The target is the HTH LytTR-type domain of the sensory transduction protein LytT from Oceanobacillus iheyensis.

Target sequence: LVVNLDEKMMVIDPNQIGFAAREGRTVKIHFISNEVIETKMNLKELEEKLSGFPFYRPHRSYLVNMDCIKEITPWFNGAYNLVIKDLAESTIPVSRTAAKGLFDALQG

Starting nanobody, numbered sequentially along the chain: QLQLVESGGGLVQAGGSLRLSCTASGSIQFMGWFRQGPGKEREFVAVIDWDDGDTYYVDSVKGRFTISRDNAKNTLYLQMNSLKSEDTAVYYCAAAEPYRPRFDYWGKGTRVTVSS

Modelled complex:
Amino acid sequence: LVVNLDEKMMVIDPNQIGFAAREGRTVKIHFISNEVIETKMNLKELEEKLSGFPFYRPHRSYLVNMDCIKEITPWFNGAYNLVIKDLAESTIPVSRTAAKGLFDALQG
Amino acid sequence: QLQLVESGGGLVQAGGSLRLSCTASGSIQFMGWFRQGPGKEREFVAVIDWDDGDTYYVDSVKGRFTISRDNAKNTLYLQMNSLKSEDTAVYYCAAAEPYRPRFDYWGKGTRVTVSS
């Protein structure tokens, strides 16, 4: 995966990505090392470029590497969160509409 | 480092309305309202997902309370209508920062008293 960073390109191994998050108008790619880079791609474009890898949208603001999910935890009132296998144990929300697809994907 | 400033509590007669506000000074993933009535444990009232706007309510307030947000002002609201004596409690604003889904940040609370 190649990502433009201002006036240079960065070559990324998708297996090193824990998740990506939309923050305002930009998307930040979070590595399992907890290093972060910013990209001008939106999450849809990023997901398409990662189509050969097991990424999933648990929430409209997040794209998660399913190989990096450590655990799924209930929170409040039937809501769920994903804990990522990174140093910070980053935790990502699961929207109501994405929950069934997520569980199906993890069991299959 | 997330700071919460609440307002809007008070004394109101049953059937009345109040609007609570809470302004946050940082990045938010979730914000919500919790309350503690006399002799009771603190309970979930309503929560909003700051990113997608999805809302969650305890059953006892559905149809009467409305949670909303103003992203530009980083402000949370709770519109409380058709108030009942059972709604008497200290109401707390709470927030969870991104990537940490715990309500670690709490306001000081604002008292709502519903008289019959």

All structures and effects described here are computational predictions, not measurements, and real binding may differ.

## Candidate 1: position 51

The substitution is D to S at position 51, in the binder's CDR2 loop. D51 rests against target H59 and S61 and forms a backbone hydrogen bond with R60. Introducing serine leaves predicted affinity essentially unchanged, and the starting design remains the parent sequence. The variant cannot be placed reliably on the target, so its contacts are unknown.

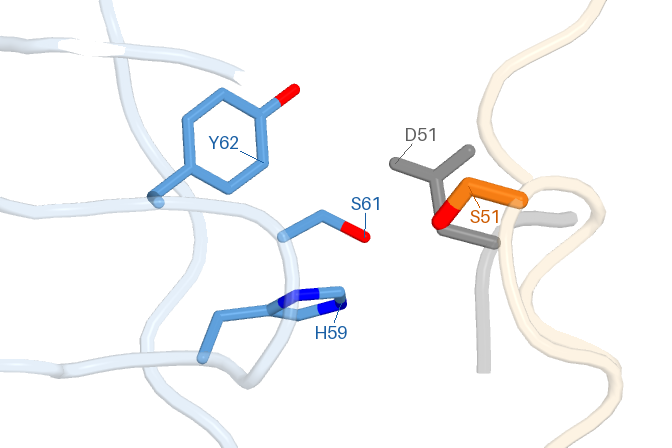
D to S at position 51, with the old side chain gray, the new one orange and target H59, S61 and Y62 blue. Here and below, any dashes link polar atoms that lie close in one sampled model; only those that persist from model to model count as bonds in the text.

## Candidate 2: position 29

Q to Y at position 29 replaces a CDR1 glutamine that lies against target Y62 and hydrogen-bonds to it. Predicted binding resembles that of the parent sequence, which is retained. The variant's orientation is too uncertain to interpret.

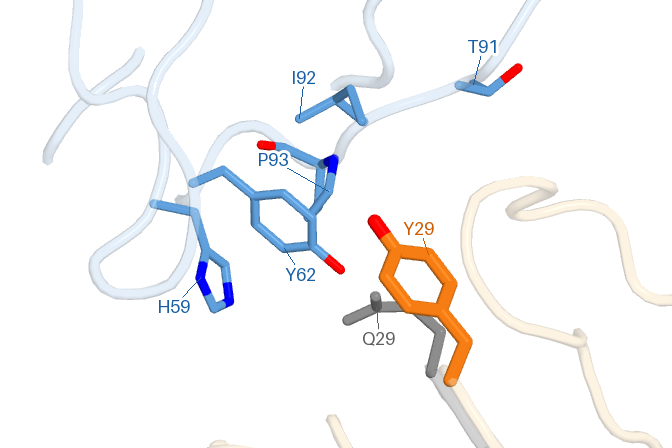
Q to Y at position 29, with target H59, Y62, T91, I92 and P93.

## Candidate 3: position 30

F to W at position 30 enlarges a CDR1 ring that contacts target W75, F76 and P93. The computed effect on binding is neutral, and phenylalanine stays. Tryptophan touches only W75, and binder P101 loses its backbone hydrogen bond to that residue. Extra aromatic bulk appears to offer no advantage here.

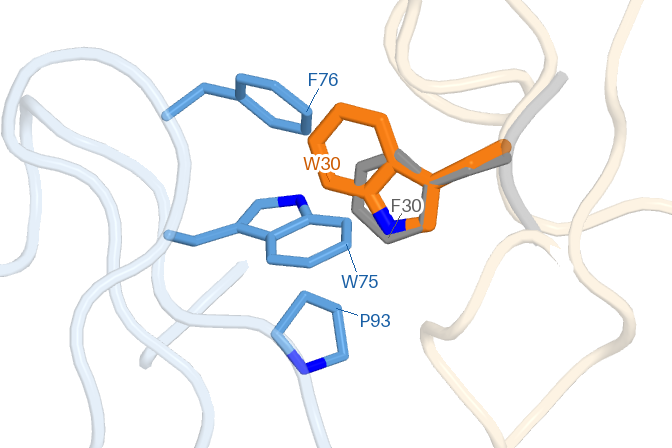
F to W at position 30, with target W75, F76 and P93.

## Candidate 4: position 51

D to Y at position 51 replaces the aspartate beside target H59, R60 and S61 with a large, uncharged ring. The substitution is predicted to be neutral for binding and is not kept. As with serine, no dependable bound arrangement emerges to explain the result.

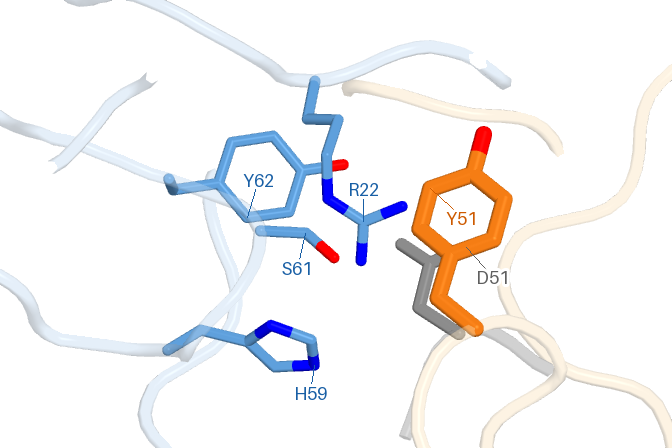
D to Y at position 51, with target R22, H59, S61 and Y62.

## Candidate 5: position 49

D to T at position 49 removes a CDR2 carboxylate that touches and hydrogen-bonds to target H59. Introducing threonine decreases predicted affinity, so aspartate is retained. The variant's placement is unreliable, and loss of the aspartate–histidine pairing is only a plausible cause.

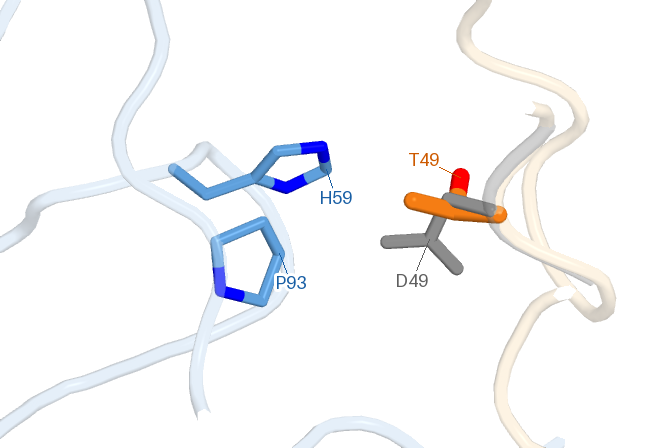
D to T at position 49, with the old binder superimposed on the new pose and target H59 and P93 shown.

## Candidate 6: position 101

P to S at position 101 alters CDR3, where proline contacts target W75, N81 and T91 and makes a backbone hydrogen bond to W75. Predicted binding far surpasses that of the parent sequence, and serine is carried forward.

S101 hydrogen-bonds to target N81 and T91, while binder Y99, R100 and S101 each gain a backbone hydrogen bond to T91. Proline restricts the main chain and lacks an amide hydrogen, so replacing it probably lets the loop settle against this target strand.

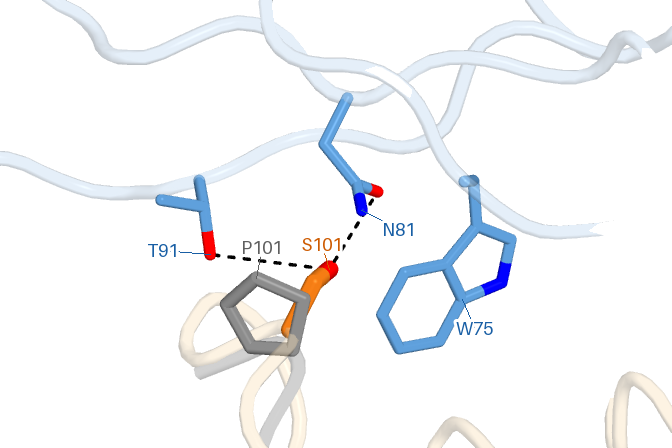
P to S at position 101, with target W75, N81 and T91.

## Candidate 7: positions 54 and 56

This candidate combines D to E at position 54 with Y to Q at position 56. D54 forms a salt bridge with target R96, and Y56 lies against target F76, N77, A79 and R96. The modelled effect on binding is strongly detrimental, and neither substitution is kept.

E54 makes no persistent contact despite retaining the charge, and Q56 reaches only F76 and R96. The lost salt bridge, the lost aromatic surface or both could be responsible.

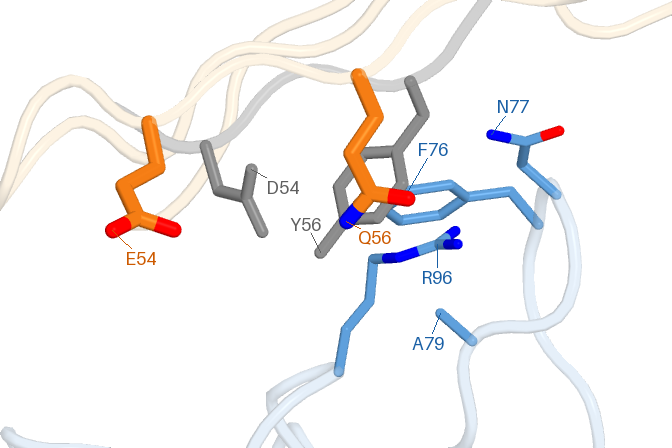
D to E at position 54 and Y to Q at position 56, with target F76, N77, A79 and R96.

## Candidate 8: positions 30 and 98

F to H at position 30 accompanies P to L at position 98 in CDR3. In the parent sequence, F30 touches target W75 and P93, while P98 has no consistent partner. The pair is predicted to be slightly favorable for binding, and both are carried forward.

Binder H30 retains the W75 contact, and L98 only grazes target Y62. Binder Y56 now reaches W75, but several CDR3 hydrogen bonds to target N81 and T91 disappear. These mixed changes do not clearly explain the small gain, and neither substitution can be credited alone.

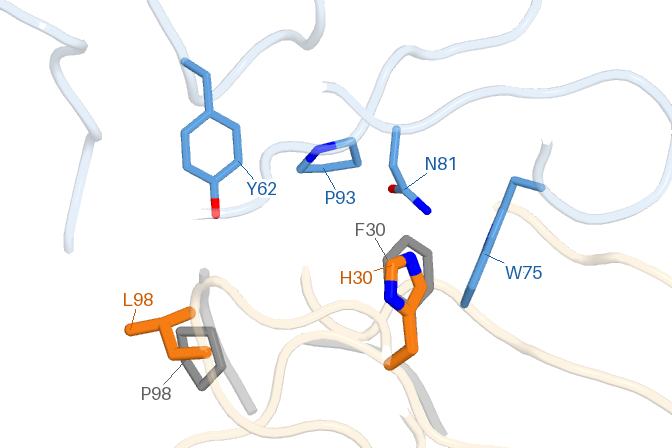
F to H at position 30 and P to L at position 98, with target Y62, W75, N81 and P93.

## Candidate 9: position 101

S to M at position 101 replaces a serine that now contacts only target T91. Introducing methionine leaves expected affinity about the same, so serine stays.

M101 spreads across target W75, N81, T91, I92 and P93, while binder D51 loses its salt bridge to target R22. The added packing may be offset by polar losses elsewhere.

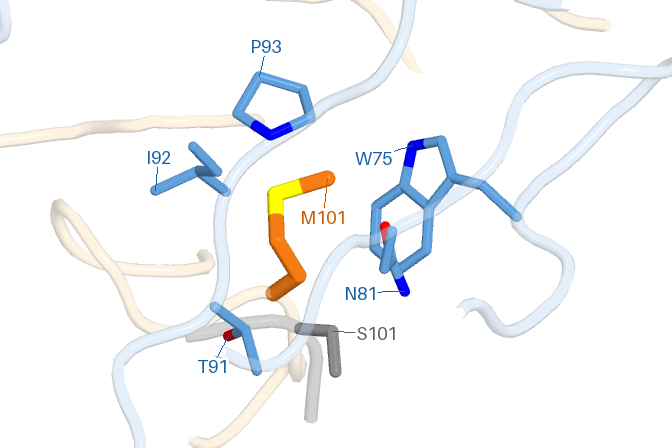
S to M at position 101, with target W75, N81, T91, I92 and P93.

## Candidate 10: position 101

S to R at position 101 exchanges the same serine, beside target T91, for a long, positively charged residue. Predicted binding trails far behind that of the parent sequence, which is retained.

R101 contacts target W75, N81, T91 and P93 and hydrogen-bonds to N81, while binder D51 loses interactions with target R22, H59 and R60. Because methionine is tolerated, length alone is an unlikely cause. The bulky charged group may be poorly accommodated among these uncharged residues.

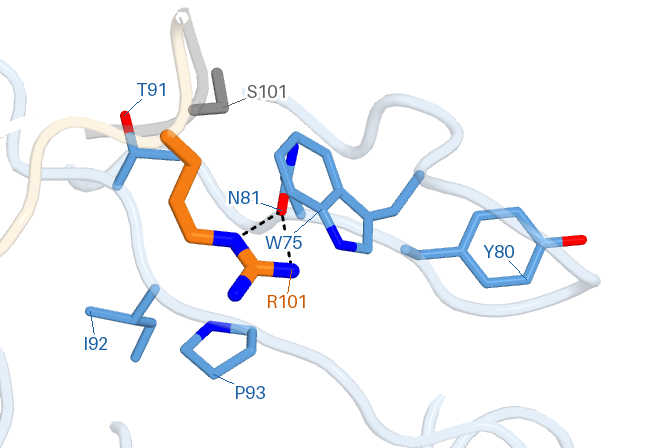
S to R at position 101, with target W75, Y80, N81, T91, I92 and P93.

## Candidate 11: positions 29 and 55

Q to Y at position 29 is paired with T to N at position 55 in CDR2. Q29 hydrogen-bonds to target Y62, and T55 makes a backbone hydrogen bond with target R96. The predicted effect on binding is strongly detrimental, and both are discarded.

Y29 instead lies against target N81, T91, I92 and P93, hydrogen-bonding to N81 and the I92 backbone. N55 merely brushes target N77. The new contacts apparently fail to compensate for those lost. Y29 alone is neutral in the starting design, which hints at position 55, but the backgrounds differ.

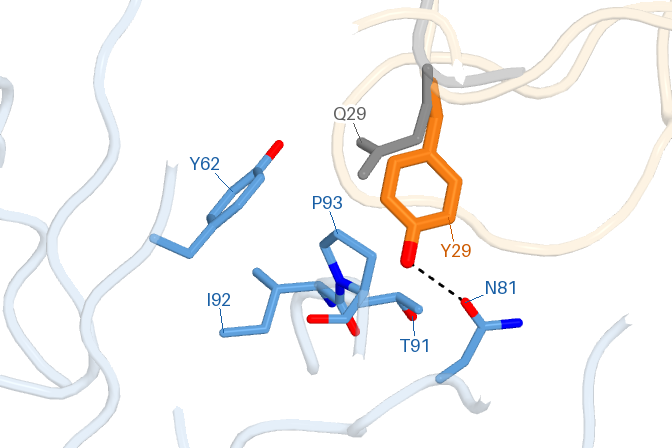
Q to Y at position 29, with target Y62, N81, T91, I92 and P93.

## Candidate 12: position 51

D to K at position 51 reverses a charge. In the parent sequence, D51 forms salt bridges with target R22 and R60, touches H59, and makes a hydrogen bond to S61 and a backbone hydrogen bond to R60. The substitution is predicted to be favorable for binding and is carried forward.

K51 hydrogen-bonds to the backbone of target R22 and lies along S61 and Y62. Binder D52 gains a backbone hydrogen bond to target R60, although binder D54 and S101 lose their target contacts. Lysine's reach and terminal hydrogen-bond donor may suit this site better than aspartate's charge pairing.

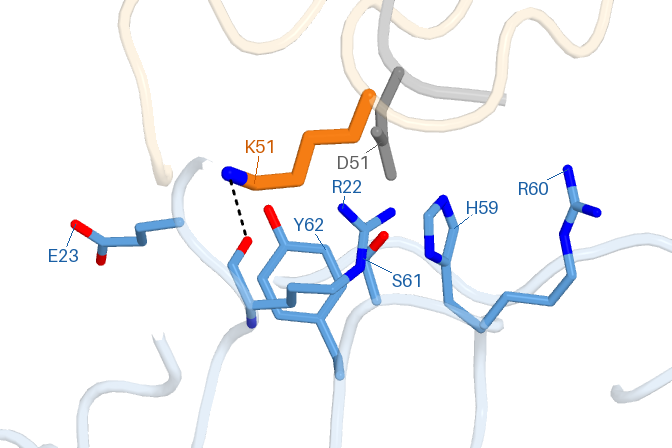
D to K at position 51, with target R22, E23, H59, R60, S61 and Y62.

## Candidate 13: positions 56 and 99

This candidate carries Y to L at position 56 and Y to M at position 99. Y56 contacts target W75, F76, N77, A79 and R96. Y99 sits against target F19, A21, H30 and Y62, hydrogen-bonds to target E23 and H30, and pairs its backbone with that of T91.

Introducing both greatly decreases predicted affinity, and the tyrosines are retained. The variant has no trustworthy placement. Neither replacement supplies a ring or hydroxyl, a likely cost that cannot be apportioned between the sites.

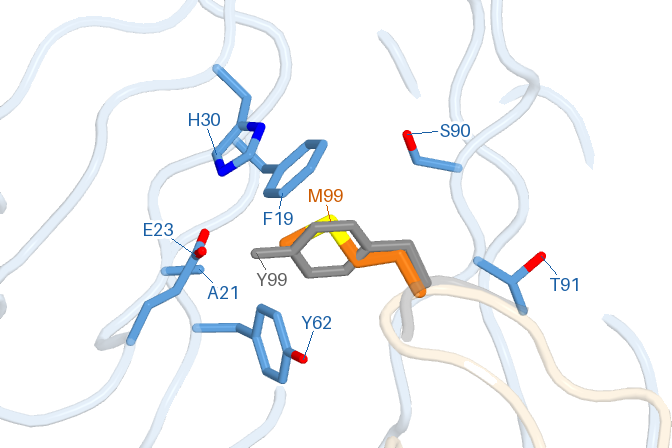
Y to M at position 99, with target F19, A21, E23, H30, Y62, S90 and T91.

## Candidate 14: positions 29 and 100

Q to Y at position 29 is combined with R to S at position 100. Q29 hydrogen-bonds to target Y62, and R100 to the backbone of target A88 and E89. Computed binding falls far short of that of the parent sequence, and neither substitution is kept.

Y29 finds no stable partner, S100 only skims target T91, and binder D49 leaves target H59. Serine is probably too short to reach the loop that arginine engages, though the two substitutions are not separated here.

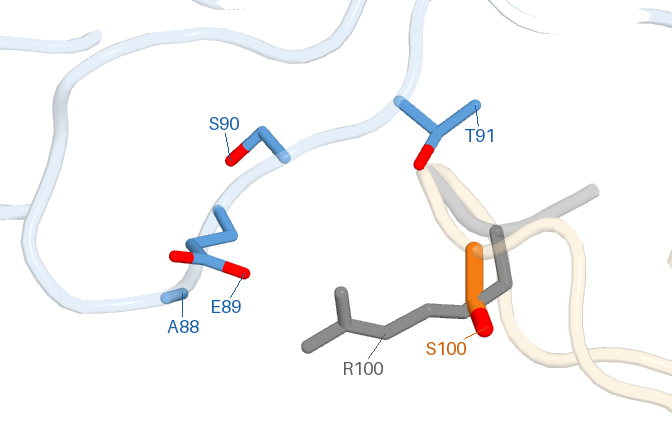
R to S at position 100, with target A88, E89, S90 and T91.

## Resulting design and target preferences

Candidate 12 is the best design overall: QLQLVESGGGLVQAGGSLRLSCTASGSIQHMGWFRQGPGKEREFVAVIDWKDGDTYYVDSVKGRFTISRDNAKNTLYLQMNSLKSEDTAVYYCAAAELYRSRFDYWGKGTRVTVSS

It carries F to H at position 30, D to K at position 51, P to L at position 98 and P to S at position 101. Its predicted binding is far better than that of the starting design, with moderate confidence in the modelled interface.

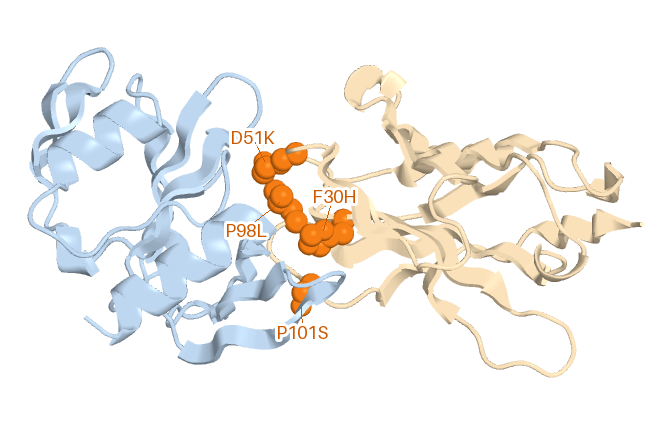
The whole final complex, with the target pale blue, the binder pale orange and side chains that differ from the start as orange spheres.

The predictions favor aromatic and hydrophobic cover for target W75 and F76, supplied by binder H30, F44, V47, Y56 and F103, together with a tyrosine at binder position 99 against target F19, A21, H30 and Y62. Around target residues 59–62, they favor polar binder side chains: aspartate at 49 and lysine at 51, supported by Q29 and D52. In CDR3, they favor serine over proline at 101, with methionine tolerated, and retention of R100 to reach the target's backbone.

The predictions argue against threonine at binder position 49 and arginine at 101. On the less direct evidence of paired substitutions, they also discourage disturbing binder positions 54–56, 99 and 100. Larger rings at 29 or 30 bring no predicted benefit, and additional contacts alone do not ensure stronger predicted binding.